# Refining a helical minibinder against a Verrucomicrobiota ATP-binding protein

The starting design is an 83-residue minibinder that lays its first and third helices against a largely helical face of the target, an ATP-binding protein from Verrucomicrobiota. Every structure here is a model, and every effect on binding is predicted from those models rather than measured.

Target sequence: MKRTKKKIEFSSHTGNLALMRNYVRAFLERFPFSERQRTLMVLGVDEACTNIIRYAYRLRDDQLISLSLEGGNDCVCLRLRDYGQQAGPNSMKSRPADLIKPGGLGLHLIRNAFDQVDYVLRSRGTELVLTKNLE

Starting design: MTPQEMAAELEKYVKEFREAAEAYLATGDTTFAVAIEFGRSYASQAEGYVANPEGFSTKEDLFNFKMLRDKLKLIAEILEHFA

Backbone model:
């Protein structure tokens, strides 16, 4: 009975990002992360949401973003789901996209915040799976 | 300063702040304190531009500007937390 699961859905409107961050921060406070770890994870999820808005939804603000948060004995898993344009096979994997550019992806910060980062292509859109170990 | 010029400044500071966060994560370097104040000042000034949305050429330009302002505020908050 150690699993905690929460889910929120919101539109790709920038006004929802602050609410999303507060929700994630509150969820993470249930686990023995340091304040530094929690803050970096919130930043990483924010970067990931920004990437969805910019690239999957091309700055449209009326598209659905779903975030599920699950905590168990060994780790916390956050799943960020979009229904927009999928990234090409190499754009999230082989490019130095984490070299910061104006308006860039911030992917390096995402990968530094979490122990595992996986992109799962769905029939529509993409699911980003972010895992942080409880250590 | 035009909205385009302010957007360029916001992009510059977002980039600098991302780099500072990465340096802190890698080495514990906290010499970014002065940059935090400049970034917060620009984020505060950006509020005036957002309050006058007719100054932006397109809806996309306004949306991008708001995202840059919010990102700068967030990263500055992160860096200040570690300082």

Helix 3 makes most of the contacts. At one end, binder F63 and M67 sit against target T14 and I53, and binder N64 hydrogen-bonds to target R54. In the middle, binder K71 forms salt bridges with target D46 and E47. Further along, binder L74, I78 and F82 cover target L43, T39 and L40. From helix 1, binder R18 pairs with target E47, binder E22 hydrogen-bonds to target H108, and binder L25 rests on target L40.

Each variant is built on the best design so far, the baseline, and compared with it. Swaps always name binder residues.

## R18->S + E22->K

In the event of R18->S + E22->K, affinity for the target will probably decrease. Serine cannot replace the arginine's salt bridge to target E47, and lysine reverses the charge that faced target H108. Either loss could matter, but the variant has no reliable pose from which to read new contacts.

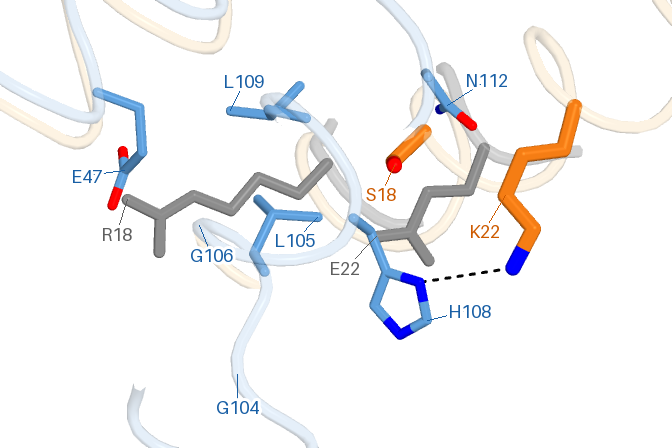
R18->S + E22->K near target E47 and H108, with old side chains in gray, new ones in orange and target residues in blue. In every panel, a dashed line is a polar contact in that particular model; some don't hold up in repeat predictions, and the text doesn't count them.

## N64->A + L74->K

Once N64->A + L74->K is made, the predicted interaction is undermined. Alanine gives up the hydrogen bond to target R54, while lysine brings a charge to where leucine lay against target R21, L43 and D46. The placement is uncertain, so a poor match between that charge and target R21 or L43 is only an inference.

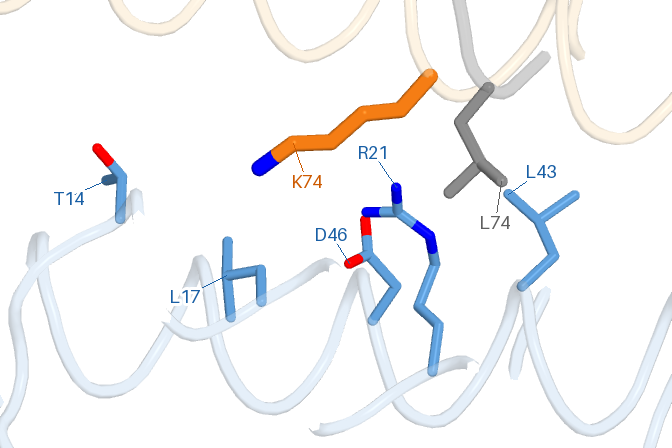
L74->K beside target R21, L43 and D46.

## R18->K + E22->K

Benchmarked against the baseline, the R18->K + E22->K variant ranks lower for predicted binding, and it finds no settled pose. Keeping a positive charge at binder position 18 does not rescue the pair. That casts suspicion on the recurring E22->K, although lysine may also be a poor substitute for arginine opposite target E47.

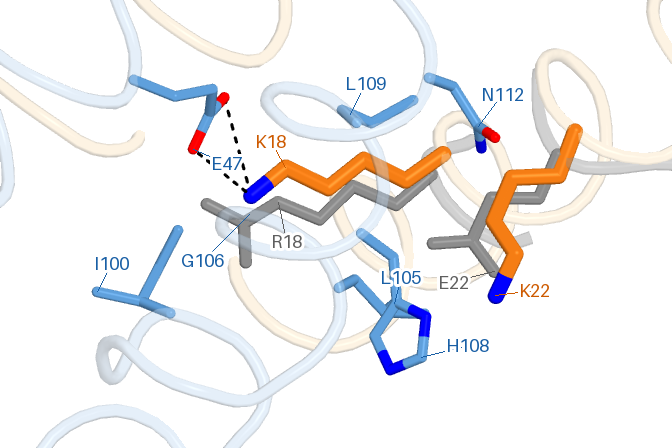
R18->K + E22->K with target E47, H108 and L109.

## R18->K + L25->E

Applied to the baseline, R18->K + L25->E is predicted to disfavor binding. One swap alters the partner of target E47, and the other replaces a hydrophobic contact on target L40 with a carboxylate. The model cannot place this variant with confidence, and the two effects cannot be separated.

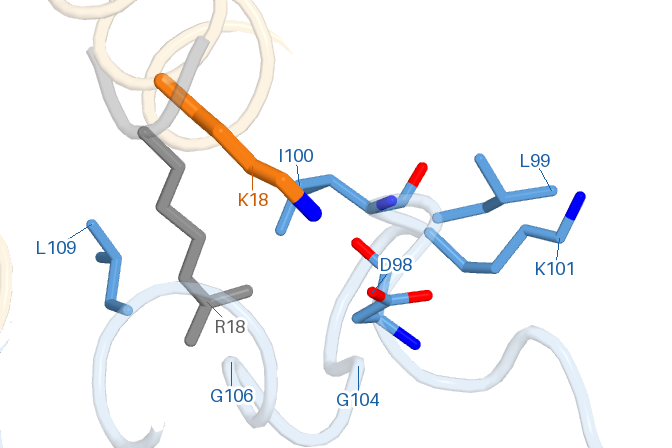
R18->K laid onto the baseline pose, near target I100, K101 and L109.

## A21->R + E60->P

With A21->R + E60->P in place, predicted binding falls. Binder A21 only grazes target L109, and there may be little room for arginine. Binder E60 rests on target L59, and proline could disturb the local backbone of helix 3. No dependable pose emerges to distinguish these possibilities.

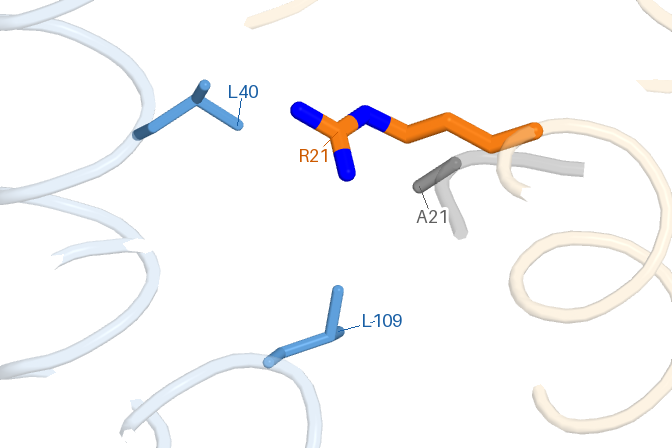
A21->R laid onto the baseline pose, with target L40 and L109.

## L25->E + L74->Y

In the event of L25->E + L74->Y, affinity is expected to decrease. Two leucines go together, one from target L40 and one from the patch around target L43. Tyrosine may be too bulky for that patch, but the modelled complex is too uncertain to show it.

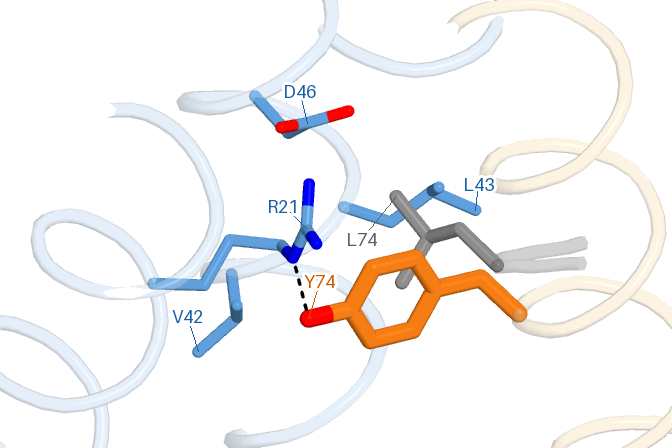
L74->Y beside target R21, V42, L43 and D46.

## E60->Y + K71->S

Once E60->Y + K71->S is made, the modelled interaction weakens, and no clear pose remains. Binder K71 reaches target D46, E47 and T50, whereas serine is short and uncharged. Losing that network is the natural explanation, though the tyrosine replacing the contact on target L59 may contribute.

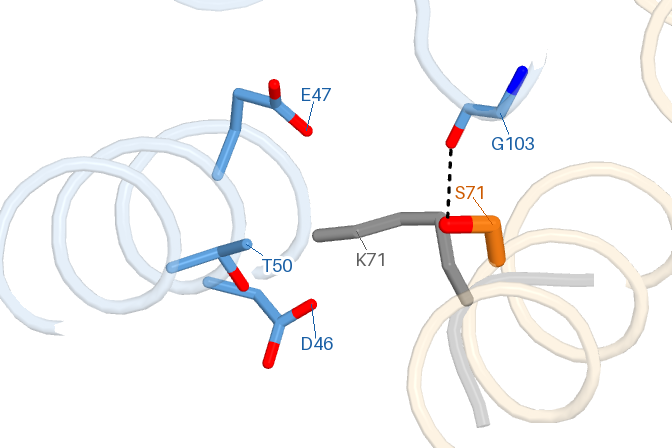
K71->S opposite target D46, E47 and T50.

## L25->E + A35->P

Benchmarked against the baseline, L25->E + A35->P ranks far higher for predicted binding. Binder position 25 trades its packing on target L40 for a salt bridge with target R36. The proline in helix 2, like the alanine before it, has no consistent target partner. Elsewhere, binder D70 gains a salt bridge to target R21 and binder F63 reaches target T50, while binder R18 loses its bridge to target E47.

It is tempting to credit the glutamate, but L25->E has already appeared in two variants that ranked lower. Their other swaps may have masked a benefit, or the proline may help by reshaping helix 2. Both swaps pass into the new baseline.

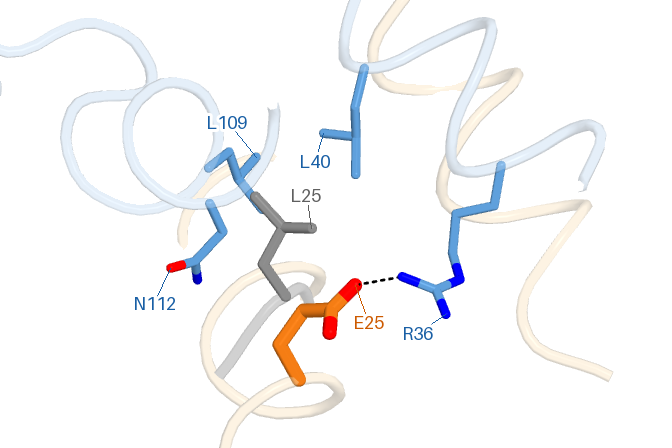
L25->E with target R36 and L40.

## I78->V + H81->E

Applied to this baseline, I78->V + H81->E strongly disfavors predicted binding. Valine shortens a side chain that lay on target T39 and L40. Glutamate replaces a histidine lying against target E35 and R36, and could be repelled by the first of these. Both readings are tentative, since the variant does not dock convincingly.

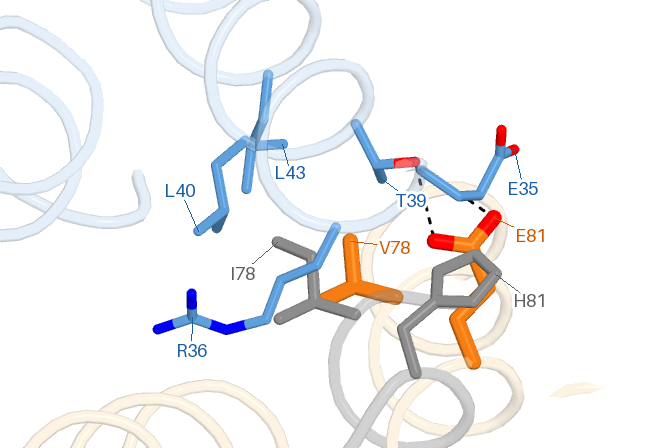
I78->V + H81->E near target E35, R36, T39 and L40.

## E25->I + I78->P

With E25->I + I78->P in place, computed binding falls. Isoleucine touches target R36 and Q37 but cannot form the salt bridge. The proline meets target E35 instead of T39 and L40, and probably strains helix 3. The binder shifts, bringing its F17 onto target T39 and L43 while its H81 and F82 come away from target R36.

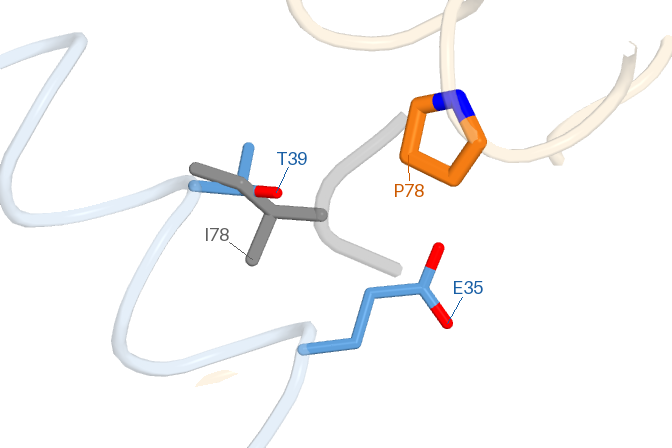
I78->P near target E35 and T39, with the old binder laid onto the new pose.

## F63->W + L74->V

In the event of F63->W + L74->V, predicted affinity drops sharply, and the pose becomes unreliable. Binder F63 nestles among target T14, T50, I53, R54 and L59, where a larger indole may not fit. Valine also has less reach toward target R21 and L43, and this pair alone cannot apportion the loss.

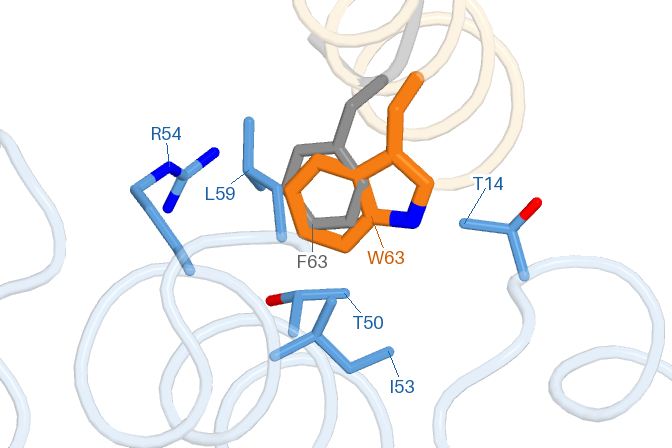
F63->W laid onto the baseline pose, among target T14, T50, I53, R54 and L59.

## Y13->R + E80->K

Once Y13->R + E80->K is made, the predicted interaction is greatly strengthened. Neither position holds a steady contact with the target before or after, so direct contacts do not explain the gain. The pose does shift: binder D29 now forms a salt bridge with target R36, and its loop neighbors T31 and F32 gather against the same arginine. Binder E25 loses its own bridge to it.

The added positive charge or altered interactions within the binder might favor this seating. Both swaps are carried forward, joining L25->E + A35->P in the baseline.

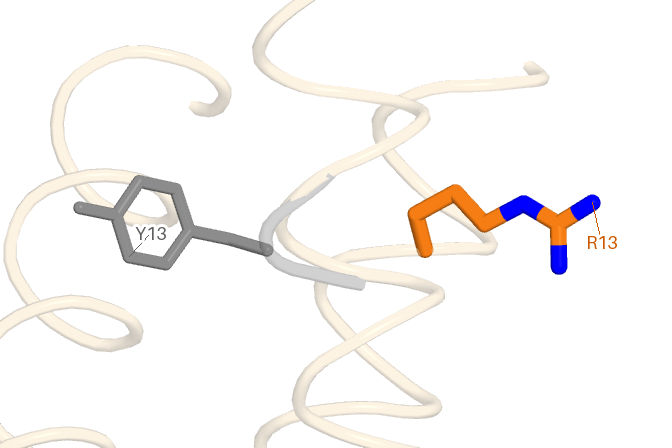
Y13->R with the old binder laid onto the new pose and no target residue near enough to draw.

## K71->G + L74->Y

Benchmarked against the new baseline, K71->G + L74->Y ranks far lower for predicted binding. Glycine abandons target D46, E47 and T50, and may loosen the helix as well. The binder adopts a different pose, with the glycine just brushing target L40 and L43 and the tyrosine lying on target L109 and N112. Helix 3 appears to have lost what held it in register.

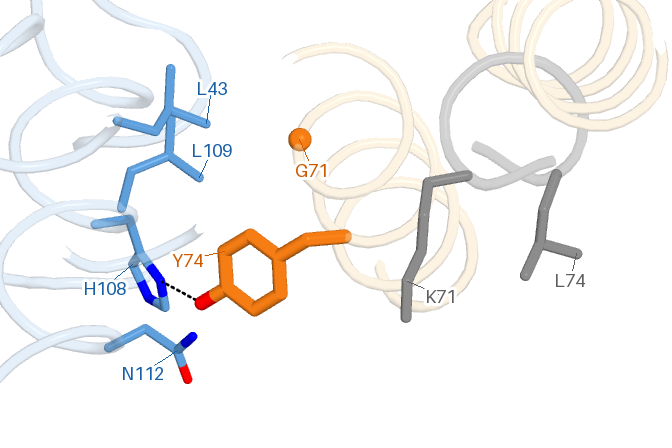
K71->G + L74->Y near target L43, L109 and N112, with the old binder laid onto the new pose.

## F63->I + L74->V

Applied to the baseline, F63->I + L74->V is expected to disfavor binding heavily. Isoleucine is hydrophobic, but lacks the flat ring that spans target T14, I53, R54 and L59. Valine again shortens the side chain facing target R21 and L43. With no trustworthy pose, either swap could be responsible.

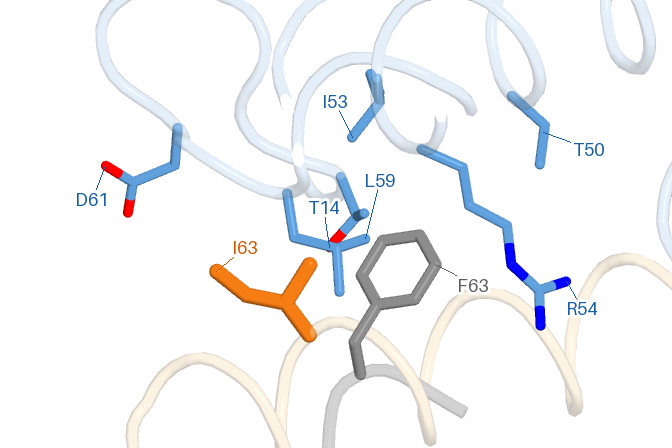
F63->I among target T14, I53, R54 and L59.

## N64->L + I78->E

With N64->L + I78->E in place, predicted binding falls steeply. Leucine lies against target R54 and L59 but cannot make the asparagine's hydrogen bond. The glutamate leaves target T39, stays against target L43 and finds a salt bridge with target R25 in a different pose. That ion pair apparently cannot repay the lost hydrogen bond and hydrophobic cover.

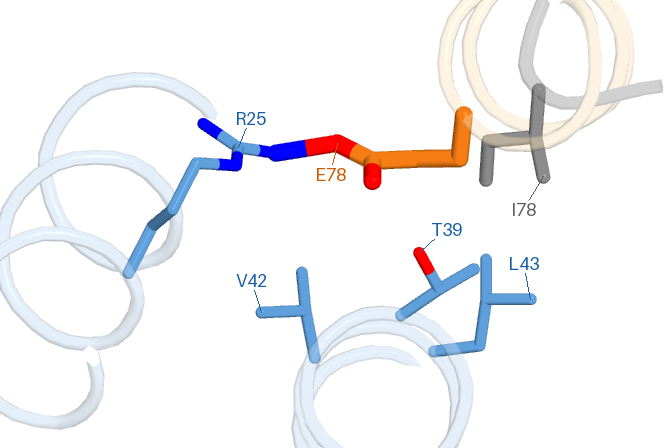
I78->E with target R25, T39 and L43.

## E37->D + L74->V

In the event of E37->D + L74->V, affinity will probably stay about where it is. Aspartate gives up a marginal contact with target H108, and valine only skims target R21 and L43, where leucine sat firmly. The baseline is retained.

Unless the aspartate is compensating, valine is tolerated at binder position 74. That points to F63->W and F63->I as the likelier causes of the large losses in the earlier L74->V pairs.

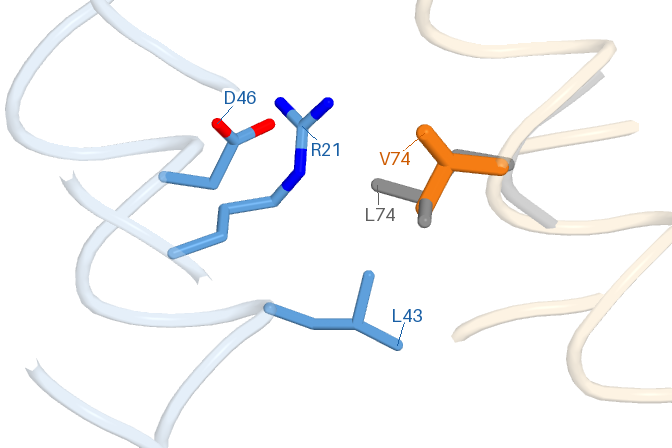
L74->V beside target R21, L43 and D46.

## V34->H + F38->T

Once V34->H + F38->T is made, the predicted interaction is severely undermined. In the baseline, these helix 2 residues together cover target G106, H108, L109 and N112. Both replacements are more polar, and threonine is much smaller than phenylalanine. Lost hydrophobic packing is plausible, though the variant gives no firm pose to inspect.

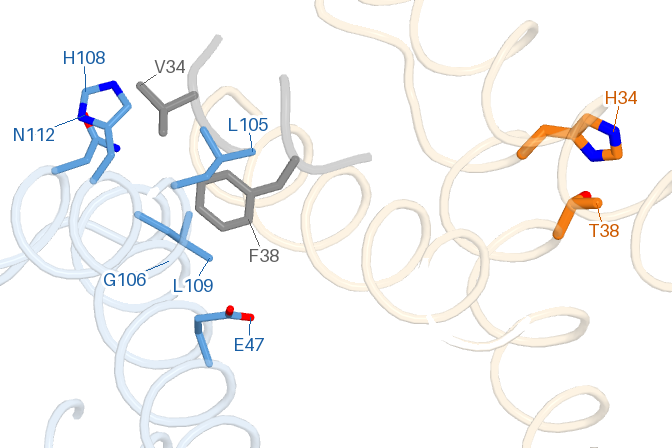
V34->H + F38->T laid onto the baseline pose, near target G106, H108, L109 and N112.

## P35->W + F63->L

Benchmarked against the baseline, P35->W + F63->L ranks far lower for predicted binding and cannot be placed reliably. In the current baseline, binder P35 is tucked against target L40, L43 and L109, where tryptophan is probably too large. Leucine also removes the aromatic ring beside target I53 and R54, so both sites may suffer.

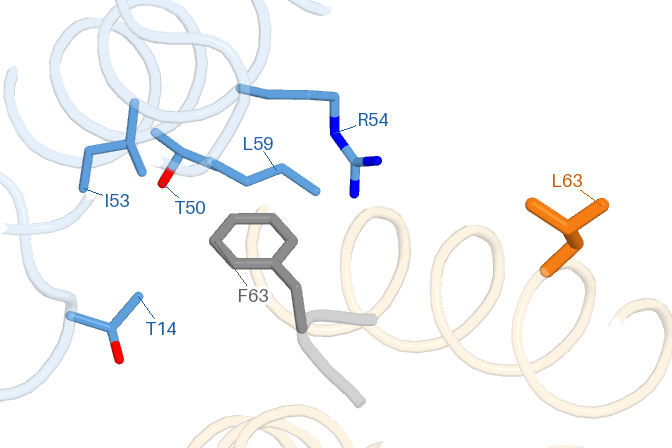
F63->L laid onto the baseline pose, among target T14, I53, R54 and L59.

## The resulting design and what the target wants

The best design carries Y13->R + L25->E + A35->P + E80->K. It ranks far above the start for predicted binding, and its interface is modelled with confidence.

Final design: MTPQEMAAELEKRVKEFREAAEAYEATGDTTFAVPIEFGRSYASQAEGYVANPEGFSTKEDLFNFKMLRDKLKLIAEILKHFA

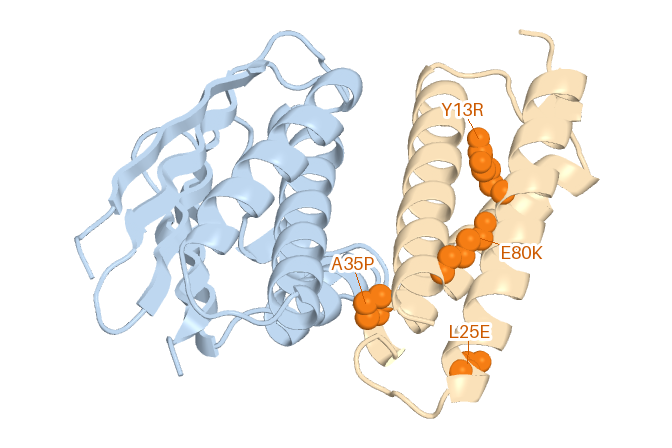
The whole final complex, with the target in pale blue, the binder in pale orange and side chains that differ from the start as orange spheres.

The predictions favor keeping the contact face of helix 3 intact. That means phenylalanine at binder position 63 for the site around target I53 and L59, a hydrogen-bonding side chain at 64 for target R54, and lysine at 71 for target D46, E47 and T50. Binder position 74 suits a modest aliphatic residue, leucine or apparently valine. Binder I78 and F82 provide hydrophobic cover around target T39, and binder H81 hydrogen-bonds to target E35.

On helix 2, they favor compact nonpolar residues at binder positions 34 and 35 and an aromatic at 38, all gathered around target L109, with binder Y42 hydrogen-bonding to target E47. In the preceding loop, binder D29, T31 and F32 give target R36 both a countercharge and a surface to lie against.

The predictions argue against replacing binder F63, even with another hydrophobic residue, and against removing the charge of binder K71. They also disfavor variants with lysine or tyrosine at binder position 74, a shorter, charged or helix-breaking residue at 78, polar residues at 34 and 38, or bulk at 35. All of these swaps came in pairs, so each single-position preference is an inference. Positions outside the interface deserve attention too, since both large predicted gains include swaps that had no steady target contact when they were introduced.